The target was DNA ligase-1 from Comamonadaceae.

Target sequence: MHTLPSTPLLRRTLLLIAAASAAPGWVWAEVPPLMLPKVYKPGMALDGYWVSEKYDGVRGYWDGKQLWTRGGQPITPPAWFTAGWPAVAMDGELWAGRGAFASAVSTMRQQAAADAAWRQMQFMVFDLPAHGAIFDLRLAALQELPLPPWVQPIKQSRIANPAALQALLRKTVQDGGEGLVLHRGESLYVGQRSDDLLKFKPFDDAEARVVGHIDGQGKYKGLLGALLVETPEGLRFKLGSGLSDAQRRAPPPVGSWVTYRFRDVNPSGIPRFASFLRLREEV

Starting binder sequence: MSRVERLKIHIKATTALFPGLNRRRNATKDPKEKARIIARIDSLSKLDLILREELKKAKAAEAAKQ

Modelled complex:
Amino acid sequence: MHTLPSTPLLRRTLLLIAAASAAPGWVWAEVPPLMLPKVYKPGMALDGYWVSEKYDGVRGYWDGKQLWTRGGQPITPPAWFTAGWPAVAMDGELWAGRGAFASAVSTMRQQAAADAAWRQMQFMVFDLPAHGAIFDLRLAALQELPLPPWVQPIKQSRIANPAALQALLRKTVQDGGEGLVLHRGESLYVGQRSDDLLKFKPFDDAEARVVGHIDGQGKYKGLLGALLVETPEGLRFKLGSGLSDAQRRAPPPVGSWVTYRFRDVNPSGIPRFASFLRLREEV
Amino acid sequence: MSRVERLKIHIKATTALFPGLNRRRNATKDPKEKARIIARIDSLSKLDLILREELKKAKAAEAAKQ
Repeated sequence: MHTLPSTPLLRRTLLLIAAASAAPGWVWAEVPPLMLPKVYKPGMALDGYWVSEKYDGVRGYWDGKQLWTRGGQPITPPAWFTAGWPAVAMDGELWAGRGAFASAVSTMRQQAAADAAWRQMQFMVFDLPAHGAIFDLRLAALQELPLPPWVQPIKQSRIANPAALQALLRKTVQDGGEGLVLHRGESLYVGQRSDDLLKFKPFDDAEARVVGHIDGQGKYKGLLGALLVETPEGLRFKLGSGLSDAQRRAPPPVGSWVTYRFRDVNPSGIPRFASFLRLREEV
Repeated sequence: MSRVERLKIHIKATTALFPGLNRRRNATKDPKEKARIIARIDSLSKLDLILREELKKAKAAEAAKQ
């Protein structure tokens, strides 16, 4: 955006408008900001939360007419996949089964890909973002929607105490699941991170922005040694494990977001045993 | 609790949201905010219609079991 407004009514507001000129295509009218989880921390109170399995797939936003990625790209499945879906917004996960994340991504990226690949997909619905009431009511309404068999509201339960939550996590992971999600029953749908939505996994995943590249040494001379990354909270650390040789030759660019896995944090909040998983795609 | 009873409760709770939304729509001077409220009312209206249709189906299913 290079042109300036010329009308007298806009002169005093010209500086306020400039920030919107570079906006990517997802933010305005098509895909609203989506609700995103924080990491569950031991000691957080559990009363008022619903607990569900965390499905490891691709986030899908159904706006009532069209299916979108989190990044605002259209998802174009075979016509039968979305035929008869209710004309209300649904927030969910396109899921190809436990341990099948790569299959879900591959299927989603190929337009009207092999019909057989889409027949393995389910849309696991966890919210009604346009409903406008608290989650208790959004969940109740979701449970009553007329949905085809491959579109399923996720199972939600109450958990009495931290020991029961830990036991549920262990059972979920033993059965091949990724982890759990906790969702505050009295929360409104707000497209941001907050304690209203929490994830809980035996290893936690997080995202950080690449702020620098650190040169490799020894066998990695001339290649990336580590990414210097910054968390949304402003903490910086080196991320030097989990990178393939191809990624060391063509690393995530400075300014991009990456996903990493870690076991816990030290007292200053720096992730321990962190390893690179992937460059975050707009899916 | 029967599906008929659950649906009645949900419809009542959803219906109760409209007076507040209508007052906000009528009071709002900002055209962008007014449009957001109108879109929210539209979304709730569509949901209300779906829930009422499901209620008709649930009542018919109960009658068929007598």

All structures and outcomes described here were predicted by computation, and none was measured.

The first trial made the edit D42->R in helix 2 of the binder. The starting sequence, which served as the working design, had no reliable placement on the target, so no contacts could be assigned to D42. The prediction was that, if this edit were made, binding would probably be untouched. Reversing the charge left the placement just as uncertain, and D42 was kept.

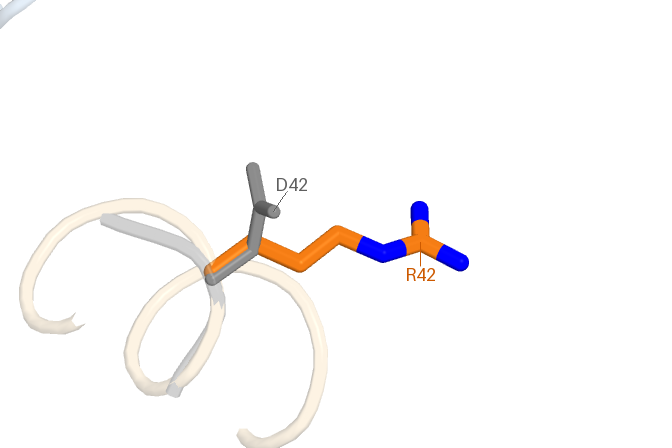
The D42->R edit, with no target residue near enough to draw; close-ups show the old side chain in gray, the new one in orange and any target residues in blue. Dashes in these pictures mark polar contacts in a single prediction; the text counts only contacts that most of the models share.

The second trial introduced I9->L in helix 1, where the isoleucine had no established partner. Computationally, the binder carrying I9->L bound comparably to the working design. The complex remained unresolved, and exchanging one hydrophobic isomer for another probably changed the surface too little to matter. The edit was not retained.

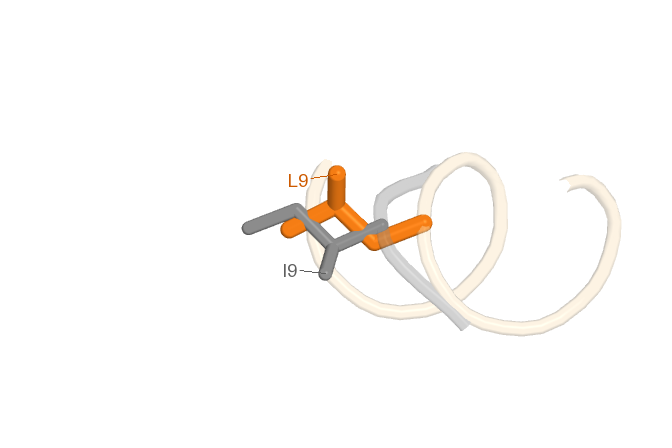
The I9->L edit, with no target residue close enough to be shown.

In the third trial, R40->Y replaced a helix 2 arginine whose contacts were unknown. Swapped into the working design, the change impaired predicted binding. The tyrosine variant could not be placed with confidence either. A rigid aromatic ring may have suited this position less well than a flexible polar chain, and R40 stayed.

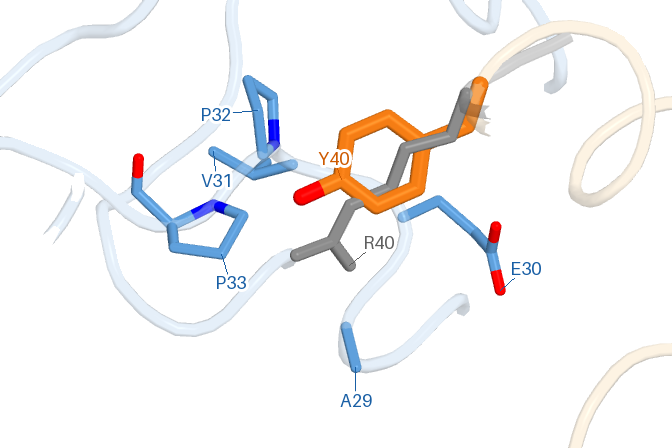
R40->Y with target residues A29, E30, V31, P32 and P33, the old binder laid onto the new pose.

The fourth trial, L44->V, shortened a helix 2 side chain that had no defined contacts. This conservative edit left modelled binding about as it was. Valine preserved the hydrophobic character of the position without producing a credible binding mode, and the leucine was kept.

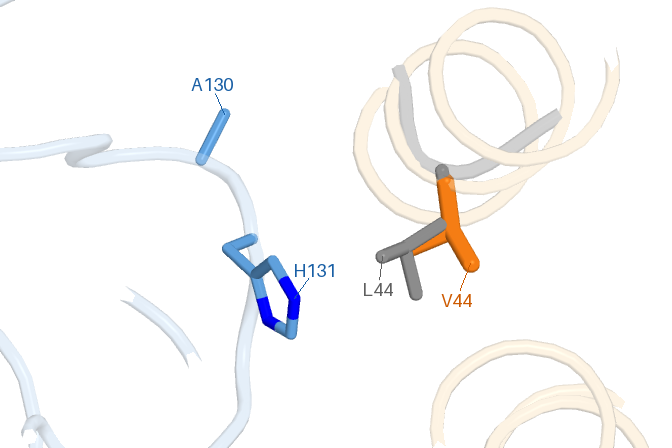
L44->V beside target A130 and H131, with the old binder superposed on the new pose.

The fifth trial made R3->H near the start of helix 1, where no partner could be identified for the arginine. Predicted binding with R3->H worsened, and the edit was dropped. Histidine is shorter and mostly uncharged, so lost reach or charge may have contributed, although there was no dependable complex in which to check this.

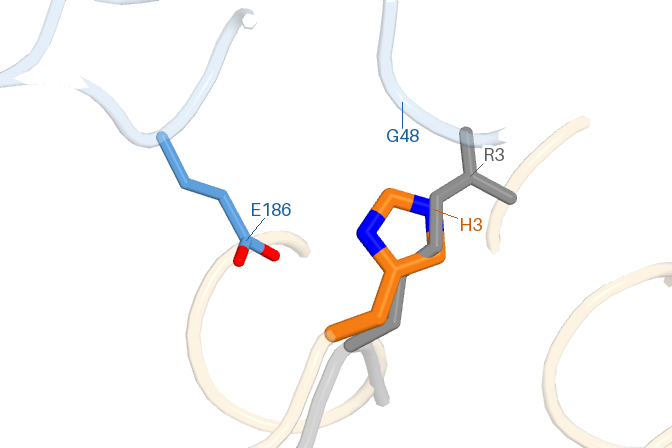
R3->H with target G48 and E186, the old binder overlaid on the new pose.

The sixth trial tested S43->V in helix 2, at a serine with undetermined contacts. Were this edit made, the calculation indicated, binding would probably be compromised. The position of the binder stayed uncertain. Valine removes a hydroxyl group and adds a branched, nonpolar side chain, and the missing hydroxyl was one possible cause. S43 was retained.

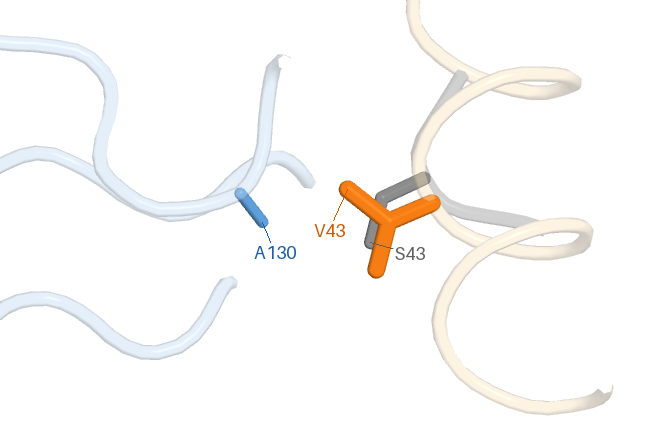
S43->V shown with target residue A130.

In the seventh trial, A13->M lengthened a small helix 1 residue with no known partner. In the model, the binder carrying A13->M bound about as well as the working design. The added hydrophobic surface did not settle the binder onto a site, and the alanine remained.

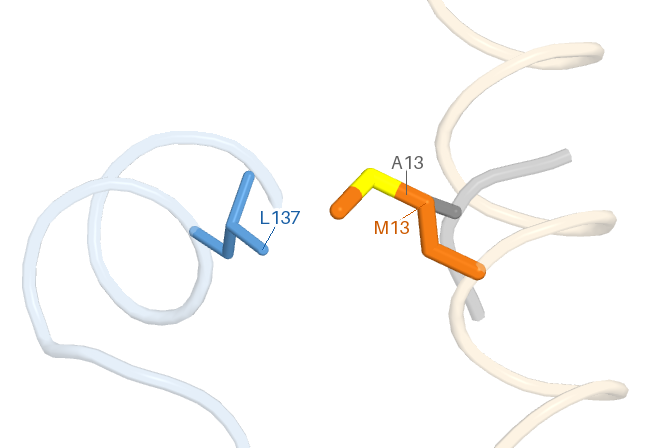
A13->M shown with target residue L137.

The eighth trial made H10->F in helix 1, where the contacts of the histidine were likewise undefined. Placed in the working design, the change did not appreciably alter predicted binding. Exchanging a polar ring for a larger, nonpolar one yielded no trustworthy interface, and the edit was not carried forward.

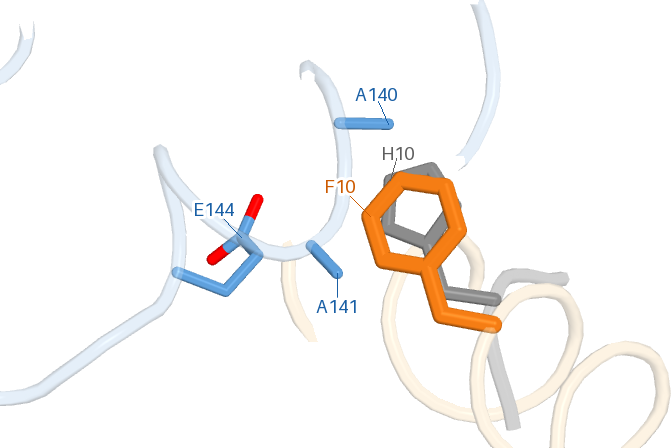
H10->F with target residues A140, A141 and E144.

The ninth trial, E54->D, altered a helix 2 glutamate that had no assignable contacts. This charge-preserving edit weakened computed binding and was discarded. No reliable contacts were available to explain the result, though aspartate is a poorer helix former than glutamate and may have made helix 2 less stable.

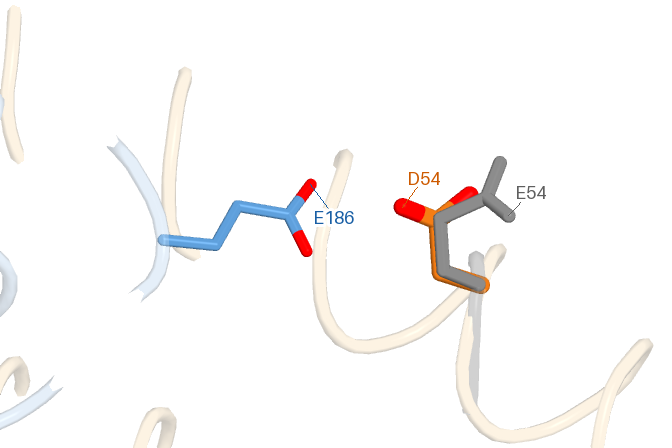
E54->D with target E186, the old binder laid onto the new pose.

The tenth trial introduced L47->N in helix 2, at a leucine whose relation to the target was unresolved. Binding with L47->N was predicted to worsen. The variant also lacked a well-defined placement. Asparagine is polar and favors helices less than leucine does, so the edit may have removed useful hydrophobic surface or loosened the helix. L47 was kept.

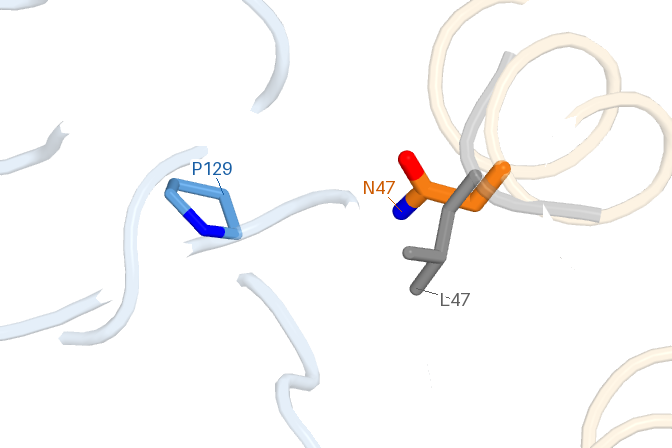
L47->N with target P129, the old binder superposed on the new pose.

The eleventh trial returned to the binder's E54, still without a known partner, with E54->W. If this edit were made, binding would be expected to suffer. The tryptophan had no contacts that could be trusted, and it could only be surmised that so bulky a ring was poorly accommodated. The glutamate stayed.

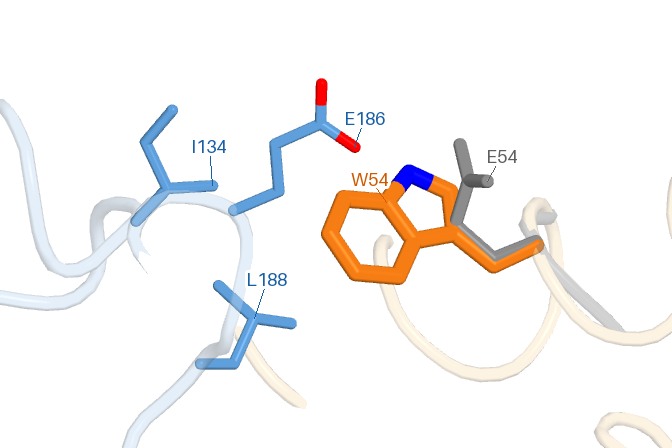
E54->W with target I134, E186 and L188, the old binder overlaid on the new pose.

In the twelfth trial, I50->M replaced a helix 2 isoleucine with undetermined contacts. Computationally, the binder carrying I50->M bound less favorably than the working design. The complex was again too uncertain to supply a reason. Both residues are hydrophobic, which suggested that shape or flexibility mattered, and I50 was retained.

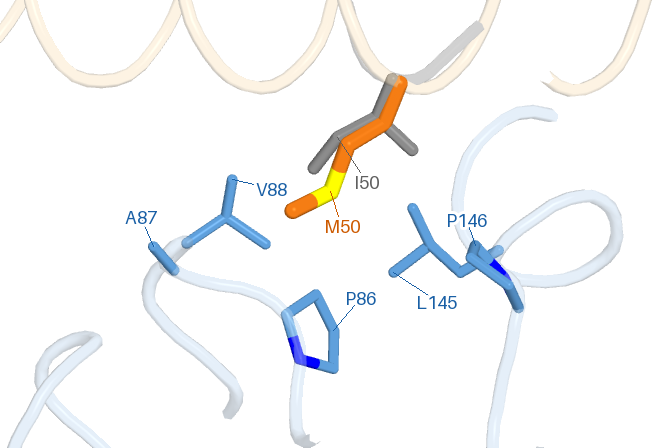
I50->M with target residues P86, A87, V88, L145 and P146.

The thirteenth trial made R40->Q, at the helix 2 arginine for which no contacts had been established. Swapped into the working design, the change greatly boosted predicted binding. The binder now had a defined interface, in which Q40 lay against A130, in a target loop, and formed a hydrogen bond to its backbone. A neutral, flexible amide is well suited to pairing with exposed main chain. It plausibly fitted where arginine was too long or its charge unwelcome, and where tyrosine was too bulky and rigid. The Q40 variant became the working design.

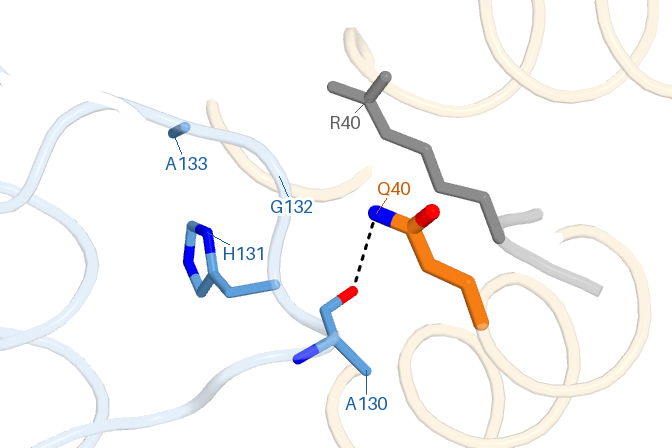
R40->Q with target residues A130, H131, G132 and A133.

The fourteenth trial tested R6->K in helix 1, where the arginine formed a salt bridge with target E144. This like-for-like exchange of positive residues sharply weakened modelled binding. K6 only grazed E144, while the binder's H10 came into contact with that glutamate. Lysine is shorter and lacks the broad guanidinium group that pairs well with a carboxylate, so it probably could not sustain the bridge in this arrangement. R6 was kept.

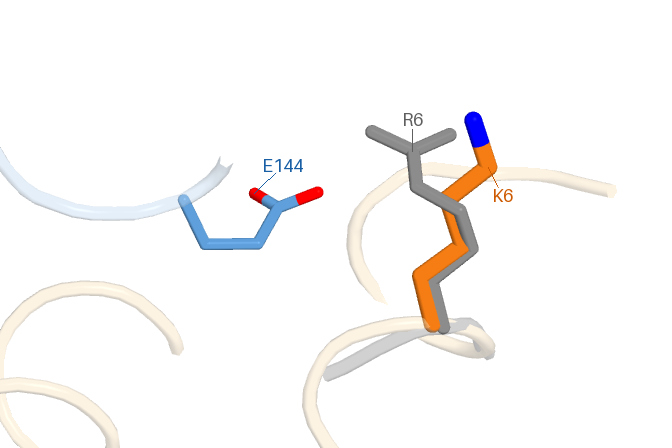
R6->K shown with target residue E144.

The fifteenth trial made S43->A in helix 2. In the working design, this serine was hydrogen-bonded to the backbone of target A89. Predicted binding with S43->A worsened greatly. A43 made only a glancing contact with target A130, and although binder H10 gained a contact with target E144, binder L17 came away from target H131 and G132, and Q40 lost its hydrogen bond to the A130 backbone. The serine hydroxyl thus appeared to hold the binder in register across the target loops, a reading consistent with the earlier result for valine, which also lacks it. The edit was rejected.

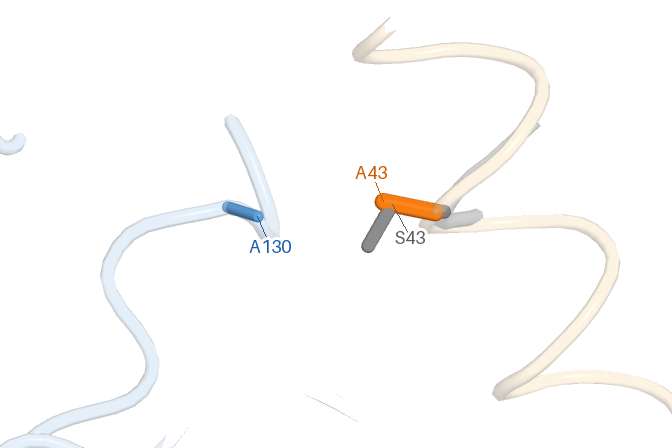
S43->A with target A130, the old binder laid onto the new pose.

The sixteenth trial introduced H10->M in helix 1, where the histidine rested against target A140. The prediction was that, if this edit were made, binding would probably be much improved. M10 packed against both A140 and E144 on the target helix. Elsewhere, binder L47 met target A141 and binder L51 met E144, while binder E54 came close to the like charge of E144. The salt bridge from R6 to E144 was lost, as was the contact of binder I50 with target P86.

Methionine is flexible and unbranched, and it may have followed the shallow surface formed by the alanine and the aliphatic part of the glutamate better than a ring could. This would fit the neutral result for phenylalanine, although that edit was tested before Q40 was present. The rearranged interface apparently no longer depended on the R6 bridge. M10 joined Q40 in the working design.

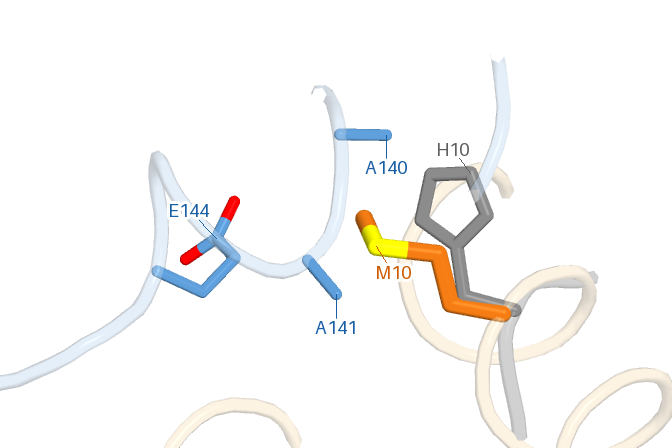
H10->M with target A140, A141 and E144, the old binder superposed on the new pose.

The seventeenth trial made E54->H in helix 2, where the binder's glutamate lay near target E144. Computationally, the binder carrying E54->H bound more favorably than the working design. H54 packed against E144 and formed a hydrogen bond to it, while binder L44 gained a contact with target A130 and binder I50 lost its contact with target L145. The likely reason was that a repulsion between carboxylates gave way to a favorable polar pairing. Aspartate would have preserved the negative charge and tryptophan may have been too large, though both were tried before the binder had a settled position. H54 was carried forward.

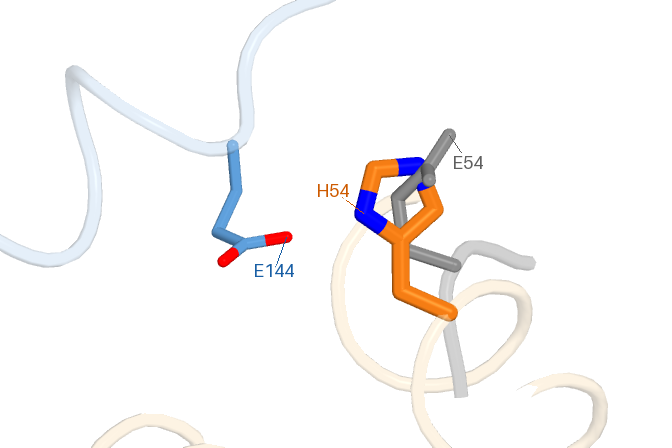
E54->H shown with target residue E144.

The best design overall combined H10->M, R40->Q and E54->H. It was predicted to bind far better than the starting design, and its interface was modelled with confidence.

Final binder sequence: MSRVERLKIMIKATTALFPGLNRRRNATKDPKEKARIIAQIDSLSKLDLILREHLKKAKAAEAAKQ

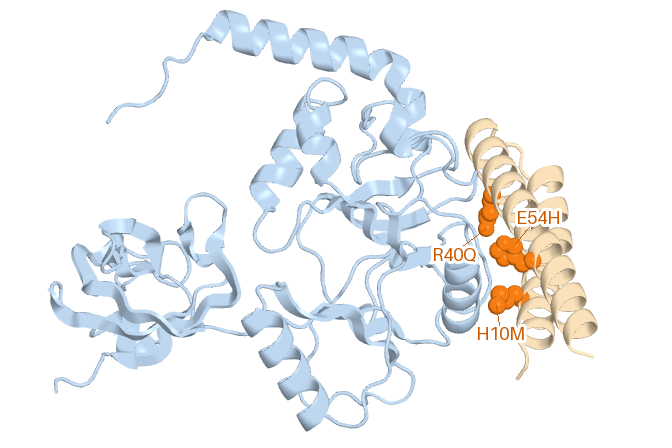
The whole final complex, with the target in pale blue, the binder in pale orange and the side chains that differ from the start as orange spheres.

For this target, the predictions favored a binder that met exposed loop backbone with neutral polar side chains. Glutamine at binder position 40 bonded to the main chain of target A130, and serine at position 43 to that of target A89. Around these bonds they favored largely hydrophobic packing, with a flexible methionine at position 10 against target A140 and E144, leucine at 47 against target V88 and A141, and isoleucine at 50 against target P146. The loops were further covered by binder L17 on target H131 and G132, binder L44 on target A130 and H131, and binder K46 on target A87 and V88, although positions 17 and 46 were never edited.

Target E144 was the other focus of the modelled interface, and it was best served by positive or hydrogen-bonding partners set among nonpolar ones. In the final binder, R3 formed a salt bridge with it and H54 a hydrogen bond, while L7, M10 and L51 lay against it. The predictions argued against an acidic residue at position 54, against losing the hydroxyl at 43, and against substituting lysine for an arginine engaged in a salt bridge, as at position 6. With less certainty, because these edits were tested without a defined complex, they also disfavored large aromatic rings at 40 and 54, histidine at 3, asparagine at 47 and methionine at 50.